# An antibody Fv against the exodeoxyribonuclease VII small subunit

The target was the exodeoxyribonuclease VII small subunit from Flammeovirgaceae, possibly just one domain of it.

Target sequence: MKEFMGKQKEKISYESALKELEEIQLALEQNEVPVDELSEKVKRANFLLEYCQDLLHKTEEDVNKILNREGK

Starting Fv, numbered sequentially along each chain: VH: QVQLQESGGGLVQPRGSLKLSCAASGFDFDDQDFNWVRQAPGKGLEWVARIQIESIDYATYYADSVRDRFTISRDDSQSMLYLQMNNLKTEDTGIYYCVRRNYENGREYWGQGTTLTVSS VL: DIQLTQSPSSLAVSAGEKVTMNCKSSQNLSLGGGLNSYIAWYRQKPGQSPKLLIYWVNFRYSGVPDRFTGSGSGTDFTLTISSVQAEDLAVYYCKQHSVKSTFGGGTKLEIK

The predicted pose of the binder on its target:
């Protein structure tokens, strides 16, 4: 039901999330993040990491099911 | 204000079955990762089960102690989380908490719990 | 599965004292690029449900007093209470969040 209202609910792809995460990581390592934005960048990175980890694990499970079937 | 309300606990005999419910309000249910956590009398906290959001295919995970006996599920249209518990054992006795996790901010919110007693 | 070992299992201190509790993970919880592990700390007062204090290792939840500080990385995490109050009598749990979550065994804090 809520999906028809939700352009704010767009699914973030693994690749897009990883790319954004890498950009945040690089900016943090190079001290290119303004101090007043630091907390929000850390929060965004933590979200992206968790989401990517969950997507990757689900994908690994799905691939393992296929490989186990085909390897038999 | 109560955002998570567990119900359905009670007294059940060993090998019996019971279904717990958790009614949610005050937030976007579909964006939340849900868990059941239990606490045996006088003991610590034990994670029981997790169900993820639709974009991760509602993937589910279970503690080894409950795998194949418990089933977590959600109904996003009704904002309900469930835990179907089969083949109950005395060690399943405890308070069961519904816990939501918001992916975007990492915060976790707990209900008040519902009590399950498994006894002859 | 990831195991969390909390220490000490219990301690008693006087009001106003500093307390440090430890949570050790069986596996390294750091993710690539040095970004945070998903460690949370909970306080459970007698007869109550657990309440979140700290998430993402060192972020205080809304309304949590400044005396509570989380820190750590890798396998070793700490909760520090800089000046213990009588209301801090509770059991404190660490929790890791990954595909499967796990809790530490708890640290019971008593006020002398």
């Amino acid at each position: 039901m809520k999906e028809f209202m939700g352009k704010q609910k767009e699914k973030i792809s693994y690749e897009s999330a990883l790319k954004e995460l890498e950009e945040i990581q690089l900016a943090l390592e190079q001290n290119e993040v303004p101090v007043d934005e630091l907390s929000e960048k850390v929060k965004r990175a933590n979200f992206l990491l968790e989401y990517c980890q969950d997507l990757l694990h689900k994908t690994e499970e799905d691939v393992n099911k296929i490989l186990n079937r085909e390897g038999k | 204000q109560v955002q998570l309300q567990e119900s359905g606990g009670g007294l059940v005999q060993p090998r019996g079955s019971l279904k717990l419910s958790c009614a949610a309000s005050g937030f976007d249910f579909d964006d939340q990762d849900f868990n059941w956590v239990r606490q045996a009398p006088g003991k610590g906290l034990e994670w029981v089960a997790r169900i993820q959001i639709e974009s991760i295919d509602y993937a589910t995970y279970y503690a080894d102690s409950v795998r194949d006996r418990f089933t977590i599920s959600r109904d996003d249209s009704q904002s309900m989380l469930y835990l179907q518990m089969n083949n109950l054992k005395t060690e399943d006795t405890g308070i069961y908490y519904c816990v939501r996790r918001n992916y975007e901010n990492g915060r976790e919110y707990w209900g008040q719990g519902t009590t399950l007693t498994v006894s002859s | 599965d990831i195991q969390l070992t909390q220490s000490p299992s219990s301690l008693a201190v006087s009001a106003g004292e500093k307390v440090t509790m430890n949570c050790k993970s069986s596996q390294n919880l750091s993710l690539g690029g040095g970004l945070n592990s998903y460690i949370a700390w909970y306080r459970q007062k007698p007869g109550q449900s657990p309440k979140l204090l700290i998430y993402w290792v060192n972020f205080r939840y809304s309304g949590v007093p400044d005396r509570f500080t989380g820190s750590g990385s890798g396998t070793d995490f700490t909760l520090t209470i800089s000046s213990v109050q009588a209301e801090d009598l509770a059991v404190y749990y660490c929790k890791q969040h990954s595909v499967k979550s796990t809790f530490g065994g708890g640290t019971k804090l008593e006020i002398k």

Nothing here rests on binding measurements; every structure and outcome is a prediction.

## CDR-L1, CDR-H1 and their neighbors

Round 1 changed light-chain Gly34 to Phe, and predicted binding stayed put. The glycine had no lasting contact, whereas the ring lay against target Leu28. Light-chain Leu35 and Asn36 also picked up contacts with target Asn46. An aromatic ring suits a leucine surface, so the contacts do not explain the lack of benefit. The starting Fv remained the best design so far.

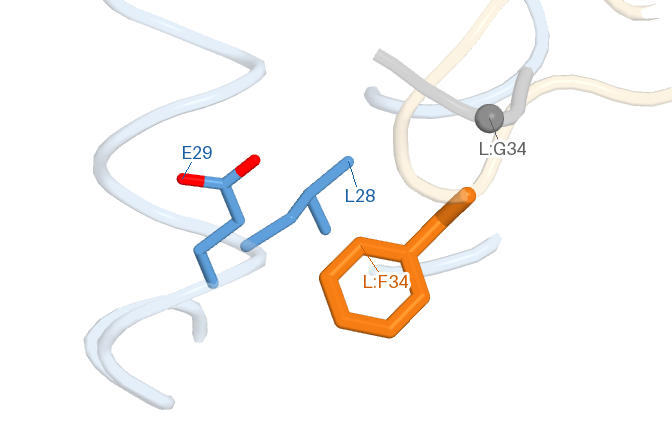
Light-chain Gly34 to Phe beside target Leu28 and Glu29, with the old binder laid onto the new pose, the old side chain gray, the new one orange and target residues blue. These views use one predicted model apiece and draw its polar contacts as dashes; the text counts only contacts that most of the models share.

The round 2 variant, heavy-chain Asp30 to Glu with light-chain Asn36 to Lys, was predicted to bind about equally and was not kept. Asn36 had only grazed target Asn46, while the lysine rested on target Leu49 and made a backbone hydrogen bond to target Gln53. Perhaps offsetting this, Glu30 gave up the aspartate's contact with target Lys2, and light-chain Tyr38 lost its hydrogen bond to the target Asn46 backbone.

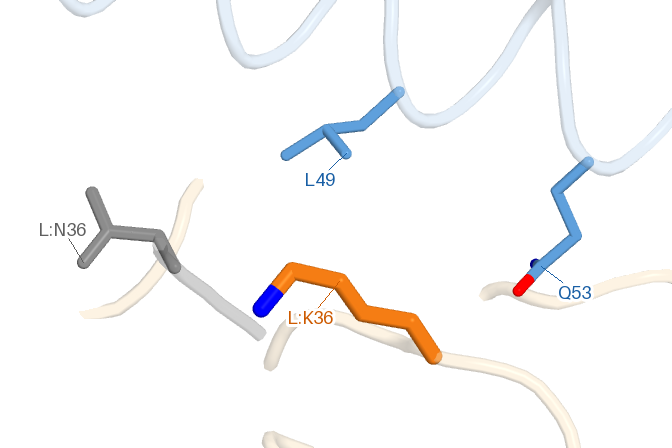
Light-chain Asn36 to Lys with target Leu49 and Gln53, the old binder laid onto the new pose.

In round 3, heavy-chain Phe27 to Ile, heavy-chain Ile56 to Phe and light-chain Tyr38 to Trp together pushed predicted binding downward, and were dropped. Position 27 had no steady contact either way. Phe56 kept the isoleucine's contacts with target Tyr51, Asp54 and Lys58 and added Leu55, but nearby heavy-chain Ser55, Ala59 and Tyr61 each lost an interaction. Trp38 lay against target Gln53, without the tyrosine's hydrogen bonds to target Glu50 and the Asn46 backbone. Either bulkier ring could have been responsible.

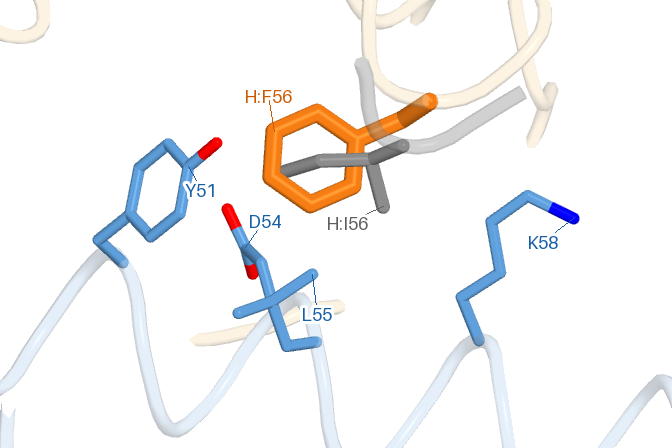
Heavy-chain Ile56 to Phe among target Tyr51, Asp54, Leu55 and Lys58.

With heavy-chain Phe29 to Glu and light-chain Asn36 to Met in round 4, modelled binding held steady, so neither was kept. Position 29 stayed off the target, and the methionine settled against target Asn46 and Leu49. That added packing may have been balanced by losses elsewhere, including the salt bridge from heavy-chain Asp31 to target Lys9 and the hydrogen bond from heavy-chain Tyr61 to target His57.

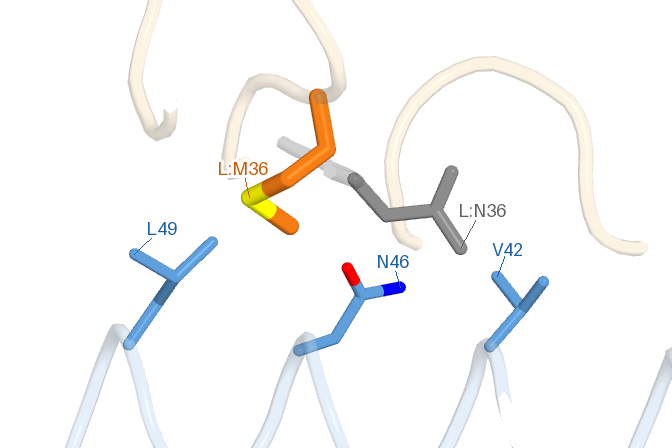
Light-chain Asn36 to Met near target Val42, Asn46 and Leu49.

Round 5 tried heavy-chain Asp30 to Ser alone, and predicted binding stayed where it was. The serine gave up the contact with target Lys2 and found no replacement, which suggests that this contact was worth little. The mutation was not retained.

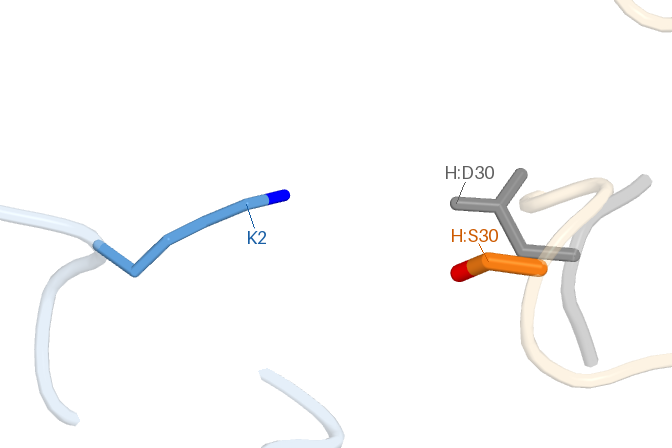
Heavy-chain Asp30 to Ser with target Lys2.

## The heavy-chain loops and the light-chain flank

The round 6 variant, heavy-chain Glu54 to Ile, heavy-chain Tyr103 to Thr and light-chain Gly32 to Ser, was predicted to bind worse and was discarded. It could not be placed reliably on the target, so its contacts are unknown. Glu54 and Gly32 had made no steady contact, whereas Tyr103 had lain across target Phe47, Glu50, Tyr51 and Asp54 and hydrogen-bonded to the last. Losing that ring was the likeliest cause, although this round did not isolate it.

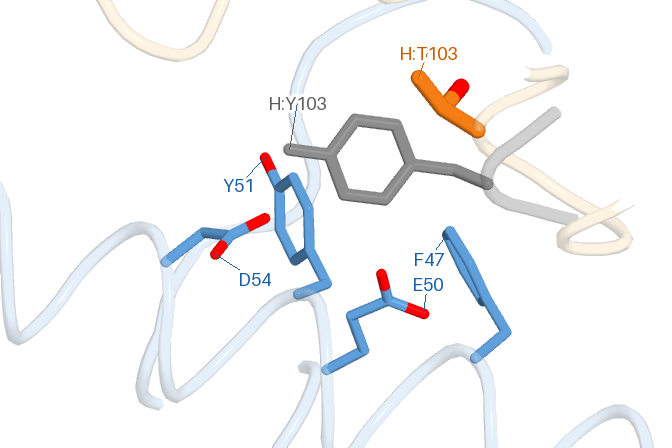
Heavy-chain Tyr103 to Thr with target Phe47, Glu50, Tyr51 and Asp54.

In round 7, heavy-chain Asp31 to Arg and light-chain Leu31 to Pro moved predicted binding essentially nowhere, and were left behind. The charge reversal removed the salt bridge to target Lys9, leaving the arginine just brushing target Met5 and Glu10. The proline lost the leucine's contact with target Leu49. The pose also shifted, and the contacts do not explain why these losses were tolerated.

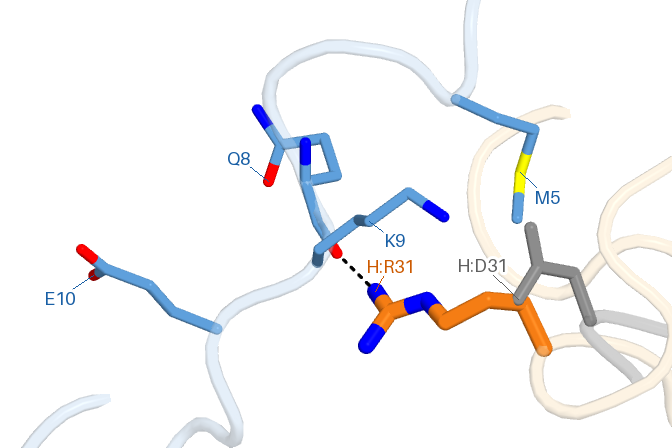
Heavy-chain Asp31 to Arg with target Met5, Gln8, Lys9 and Glu10.

With heavy-chain Asp30 to Asn in round 8, computed binding again held steady, and the starting Fv stayed in place. The amide did not keep the contact with target Lys2, and heavy-chain Tyr61 came away from target Glu61. Glu, Ser and Asn had now all been tolerated at position 30, so neither its charge nor that lysine seemed important.

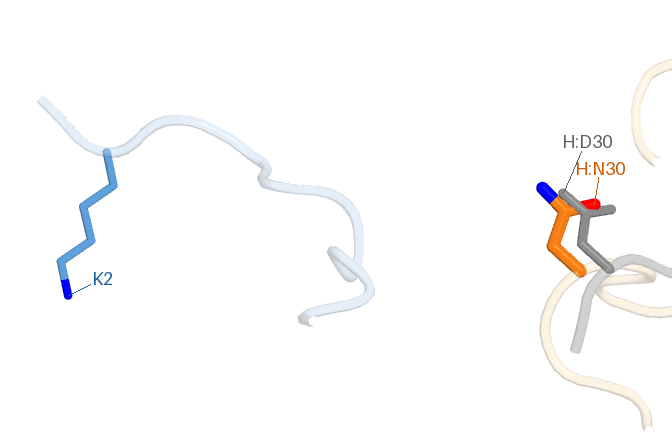
Heavy-chain Asp30 to Asn with target Lys2.

Round 9 combined heavy-chain Phe29 to Trp, heavy-chain Asp31 to Glu and light-chain Trp56 to Thr; predicted binding stayed level, and none was kept. Position 29 again made no steady contact, and Glu31 only skimmed target Lys9, without a salt bridge. Trp56 had covered target Lys43 and Asn46, while the small threonine scarcely reached Asn46. Heavy-chain Ser55, Tyr103 and Glu104 also lost some packing. The contacts alone would have suggested a penalty.

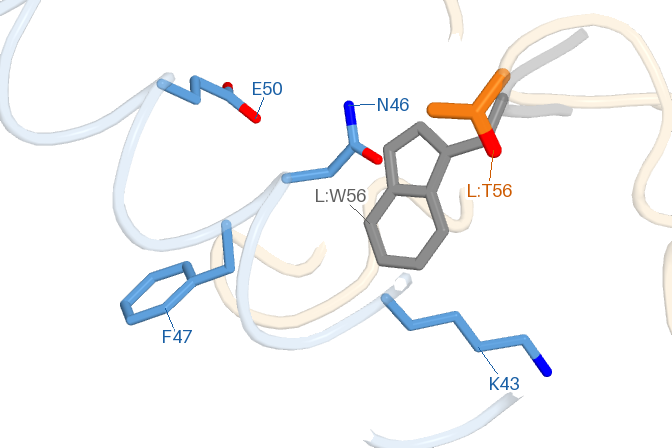
Light-chain Trp56 to Thr with target Lys43, Asn46, Phe47 and Glu50.

## CDR-H2 and the target's Glu50 and Asp54

The round 10 variant, heavy-chain Gln52 to Asn, heavy-chain Asp57 to Gly and light-chain Asn36 to Lys, was predicted to bind better and became the best design so far. The shorter Asn52 kept the hydrogen bond to target Asp54 while losing the packing against it. Gly57 gave up most of the contact with target Lys58, but removed a carboxylate that had sat close to target Asp62. Lys36 met target Leu49 and Gln53 as in round 2.

Elsewhere, heavy-chain Glu104 gained a salt bridge to target Arg44, while heavy-chain Asp31 lost its bridge to target Lys9 and light-chain Tyr38 its bond to the target Asn46 backbone. Relief of charge repulsion is a plausible explanation, particularly as Lys36 had brought no net gain earlier, but no single mutation can be credited.

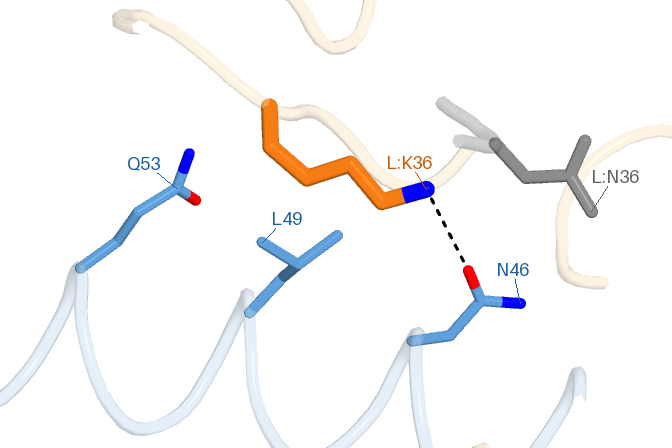
Light-chain Asn36 to Lys with target Asn46, Leu49 and Gln53, the old binder laid onto the new pose.

In round 11, heavy-chain Asp28 to Leu, Asp31 to Phe and Arg50 to Ala pushed predicted binding sharply downward, and were dropped. No dependable pose emerged. In the best design so far, Asp28 had sat near the like-charged target Glu3 and Asp31 had hardly reached target Lys9, but Arg50 had formed salt bridges with target Glu50 and Asp54. Removing that counter-charge from an acidic patch probably did most of the damage, though it was never tested alone.

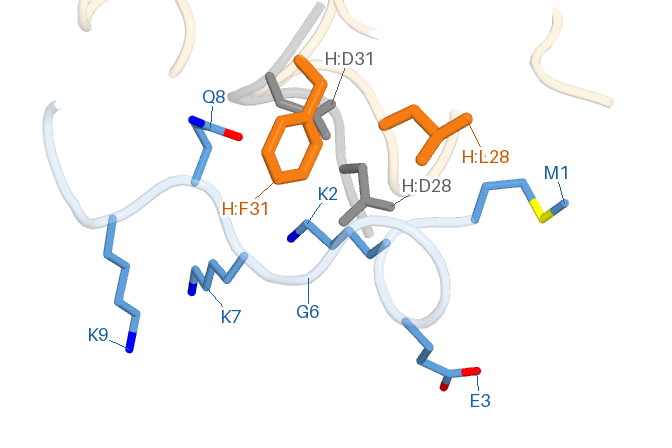
Heavy-chain Asp31 to Phe and Asp28 to Leu with target Met1, Lys2, Glu3, Gly6, Lys7, Gln8 and Lys9.

## The light-chain loops and CDR-H3

With light-chain Gly34 to Phe and Leu35 to Ile in round 12, predicted binding improved, and both were carried forward. The old residues had merely brushed target Gln53. Phe34 now lay on target Leu28 and Glu29, and Ile35 on target Ala45, Asn46 and Leu49, so the loop covered nonpolar surface on two helical stretches. Phe34 alone had made no difference in round 1, so the gain may have come from Ile35, from the pairing, or from their fit with the round 10 mutations.

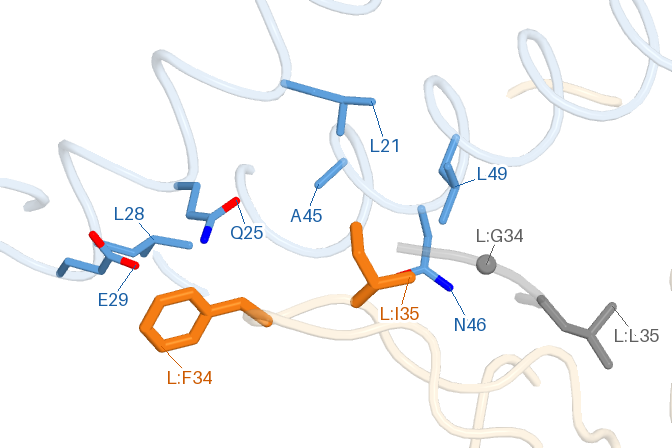
Light-chain Leu35 to Ile and Gly34 to Phe with target Leu21, Gln25, Leu28, Glu29, Ala45, Asn46 and Leu49, the old binder laid onto the new pose.

Round 13 changed only heavy-chain Tyr103 to Asp, and predicted binding fell steeply. The tyrosine had packed against target Phe47, Glu50 and Tyr51 and hydrogen-bonded to Asp54; the aspartate held on to none of them. Its negative charge would also be unwelcome beside the target's carboxylates. Taken with the threonine in round 6, this pointed to a need for the large ring, and Tyr103 stayed.

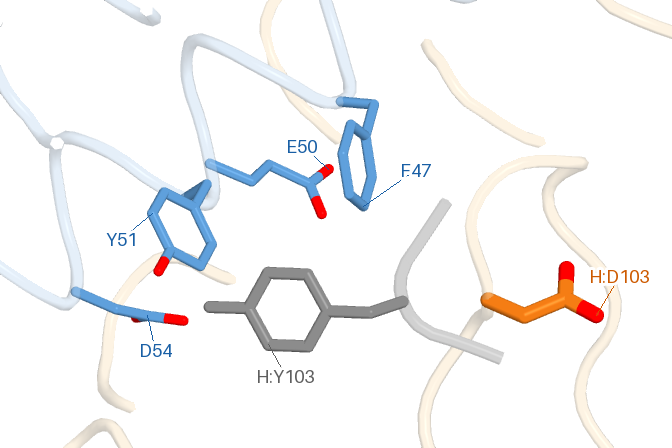
Heavy-chain Tyr103 to Asp with target Phe47, Glu50, Tyr51 and Asp54.

The round 14 variant, light-chain Val99 to Leu, was predicted to bind better and became the best design so far. Both side chains rested on target His57, and the visible differences lay in the heavy chain. Gly57 and Thr60 gained backbone hydrogen bonds to target Lys58 and His57 respectively, and Tyr61 moved its hydrogen bond from target His57 to Asp54. The longer leucine may have seated that end of the helix more snugly against CDR-H2.

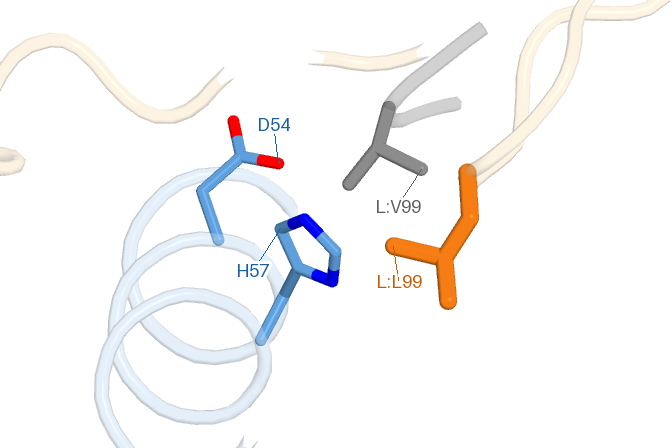
Light-chain Val99 to Leu with target Asp54 and His57.

In round 15, light-chain Leu31 to Glu pushed modelled binding downward and was not kept. The contact with target Leu49 disappeared, as did the heavy-chain hydrogen bonds gained in round 14, and heavy-chain Arg107 came close to the like-charged target Lys43. Proline had lost the same Leu49 contact without penalty in round 7, albeit in a different background. The cost here may therefore have come from the added charge or the wider rearrangement.

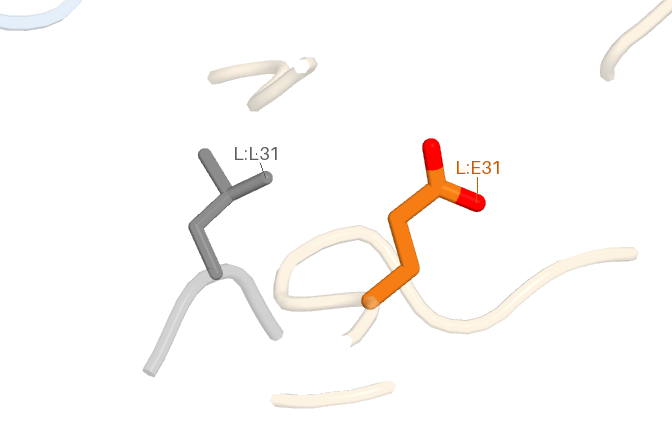
Light-chain Leu31 to Glu, the old binder laid onto the new pose, with no target residue near enough to be drawn.

With heavy-chain Asp30 to Thr, light-chain Lys36 to Met and light-chain Tyr38 to Phe in round 16, predicted binding weakened greatly, and all were discarded. Position 30 was off the target before and after. Lys36 had by then been resting on target Val42 with a backbone hydrogen bond to Asn46, whereas Met36 only packed against Asn46. Phe38 kept its packing and added target Leu49 but, lacking a hydroxyl, lost the hydrogen bonds to target Glu50 and the Asn46 backbone.

Light-chain Phe34 and Ile35 and heavy-chain Thr60 also lost contacts. Since both replacements of Tyr38 appeared in variants with weaker predicted binding, its hydroxyl was a reasonable suspect, but its effect could not be separated from that of Met36.

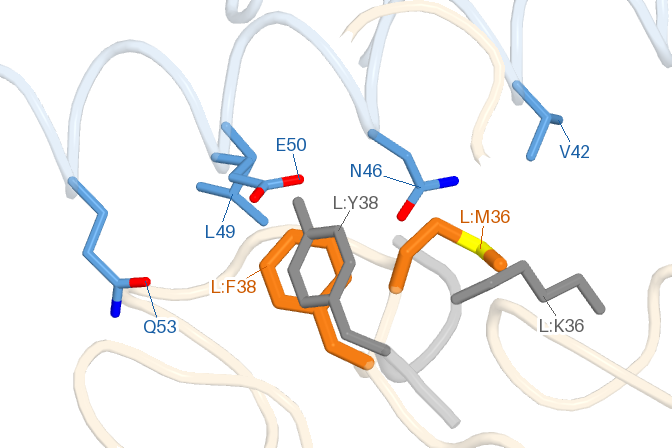
Light-chain Tyr38 to Phe and Lys36 to Met with target Val42, Asn46, Leu49, Glu50 and Gln53.

## The interface as a whole

The best design overall came from round 14. It carried heavy-chain Gln52 to Asn and Asp57 to Gly, with light-chain Gly34 to Phe, Leu35 to Ile, Asn36 to Lys and Val99 to Leu. It was predicted to bind far better than the starting Fv, with moderate confidence in the modelled interface.

Final sequence: VH: QVQLQESGGGLVQPRGSLKLSCAASGFDFDDQDFNWVRQAPGKGLEWVARINIESIGYATYYADSVRDRFTISRDDSQSMLYLQMNNLKTEDTGIYYCVRRNYENGREYWGQGTTLTVSS VL: DIQLTQSPSSLAVSAGEKVTMNCKSSQNLSLGGFIKSYIAWYRQKPGQSPKLLIYWVNFRYSGVPDRFTGSGSGTDFTLTISSVQAEDLAVYYCKQHSLKSTFGGGTKLEIK

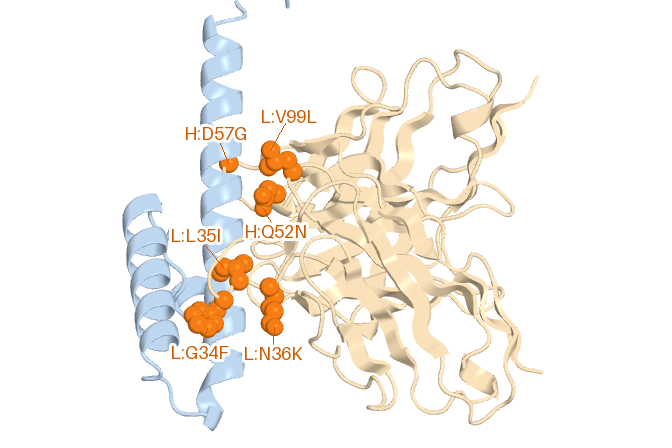
The final complex, with the target pale blue, the binder pale orange and side chains that differ from the start as orange spheres.

The predictions favored a binder that answers target Glu50 and Asp54 with positive charge and hydrogen bonds. Heavy-chain Arg50 and Arg101 supplied the charge, while heavy-chain Asn52 and Tyr61 and light-chain Tyr38 and His97 supplied polar partners. The best-supported single requirement was tyrosine at heavy-chain 103, spanning target Phe47 and Tyr51 and bonding to Asp54.

Around that center, the predictions favored nonpolar side chains: light-chain Phe34 on target Leu28, Ile35 and Leu31 on target Leu49, and Leu99 on target His57. Light-chain Lys36 and heavy-chain Gly57 belonged to the favored combination, though neither was tested alone. Heavy-chain positions 29 to 31, near the target's N-terminal end, seemed to matter little.

The predictions argued against an acid at heavy-chain 103 or light-chain 31. More tentatively, since these came with other mutations, they argued against removing heavy-chain Arg50, enlarging heavy-chain Ile56, or giving up the hydroxyl of light-chain Tyr38.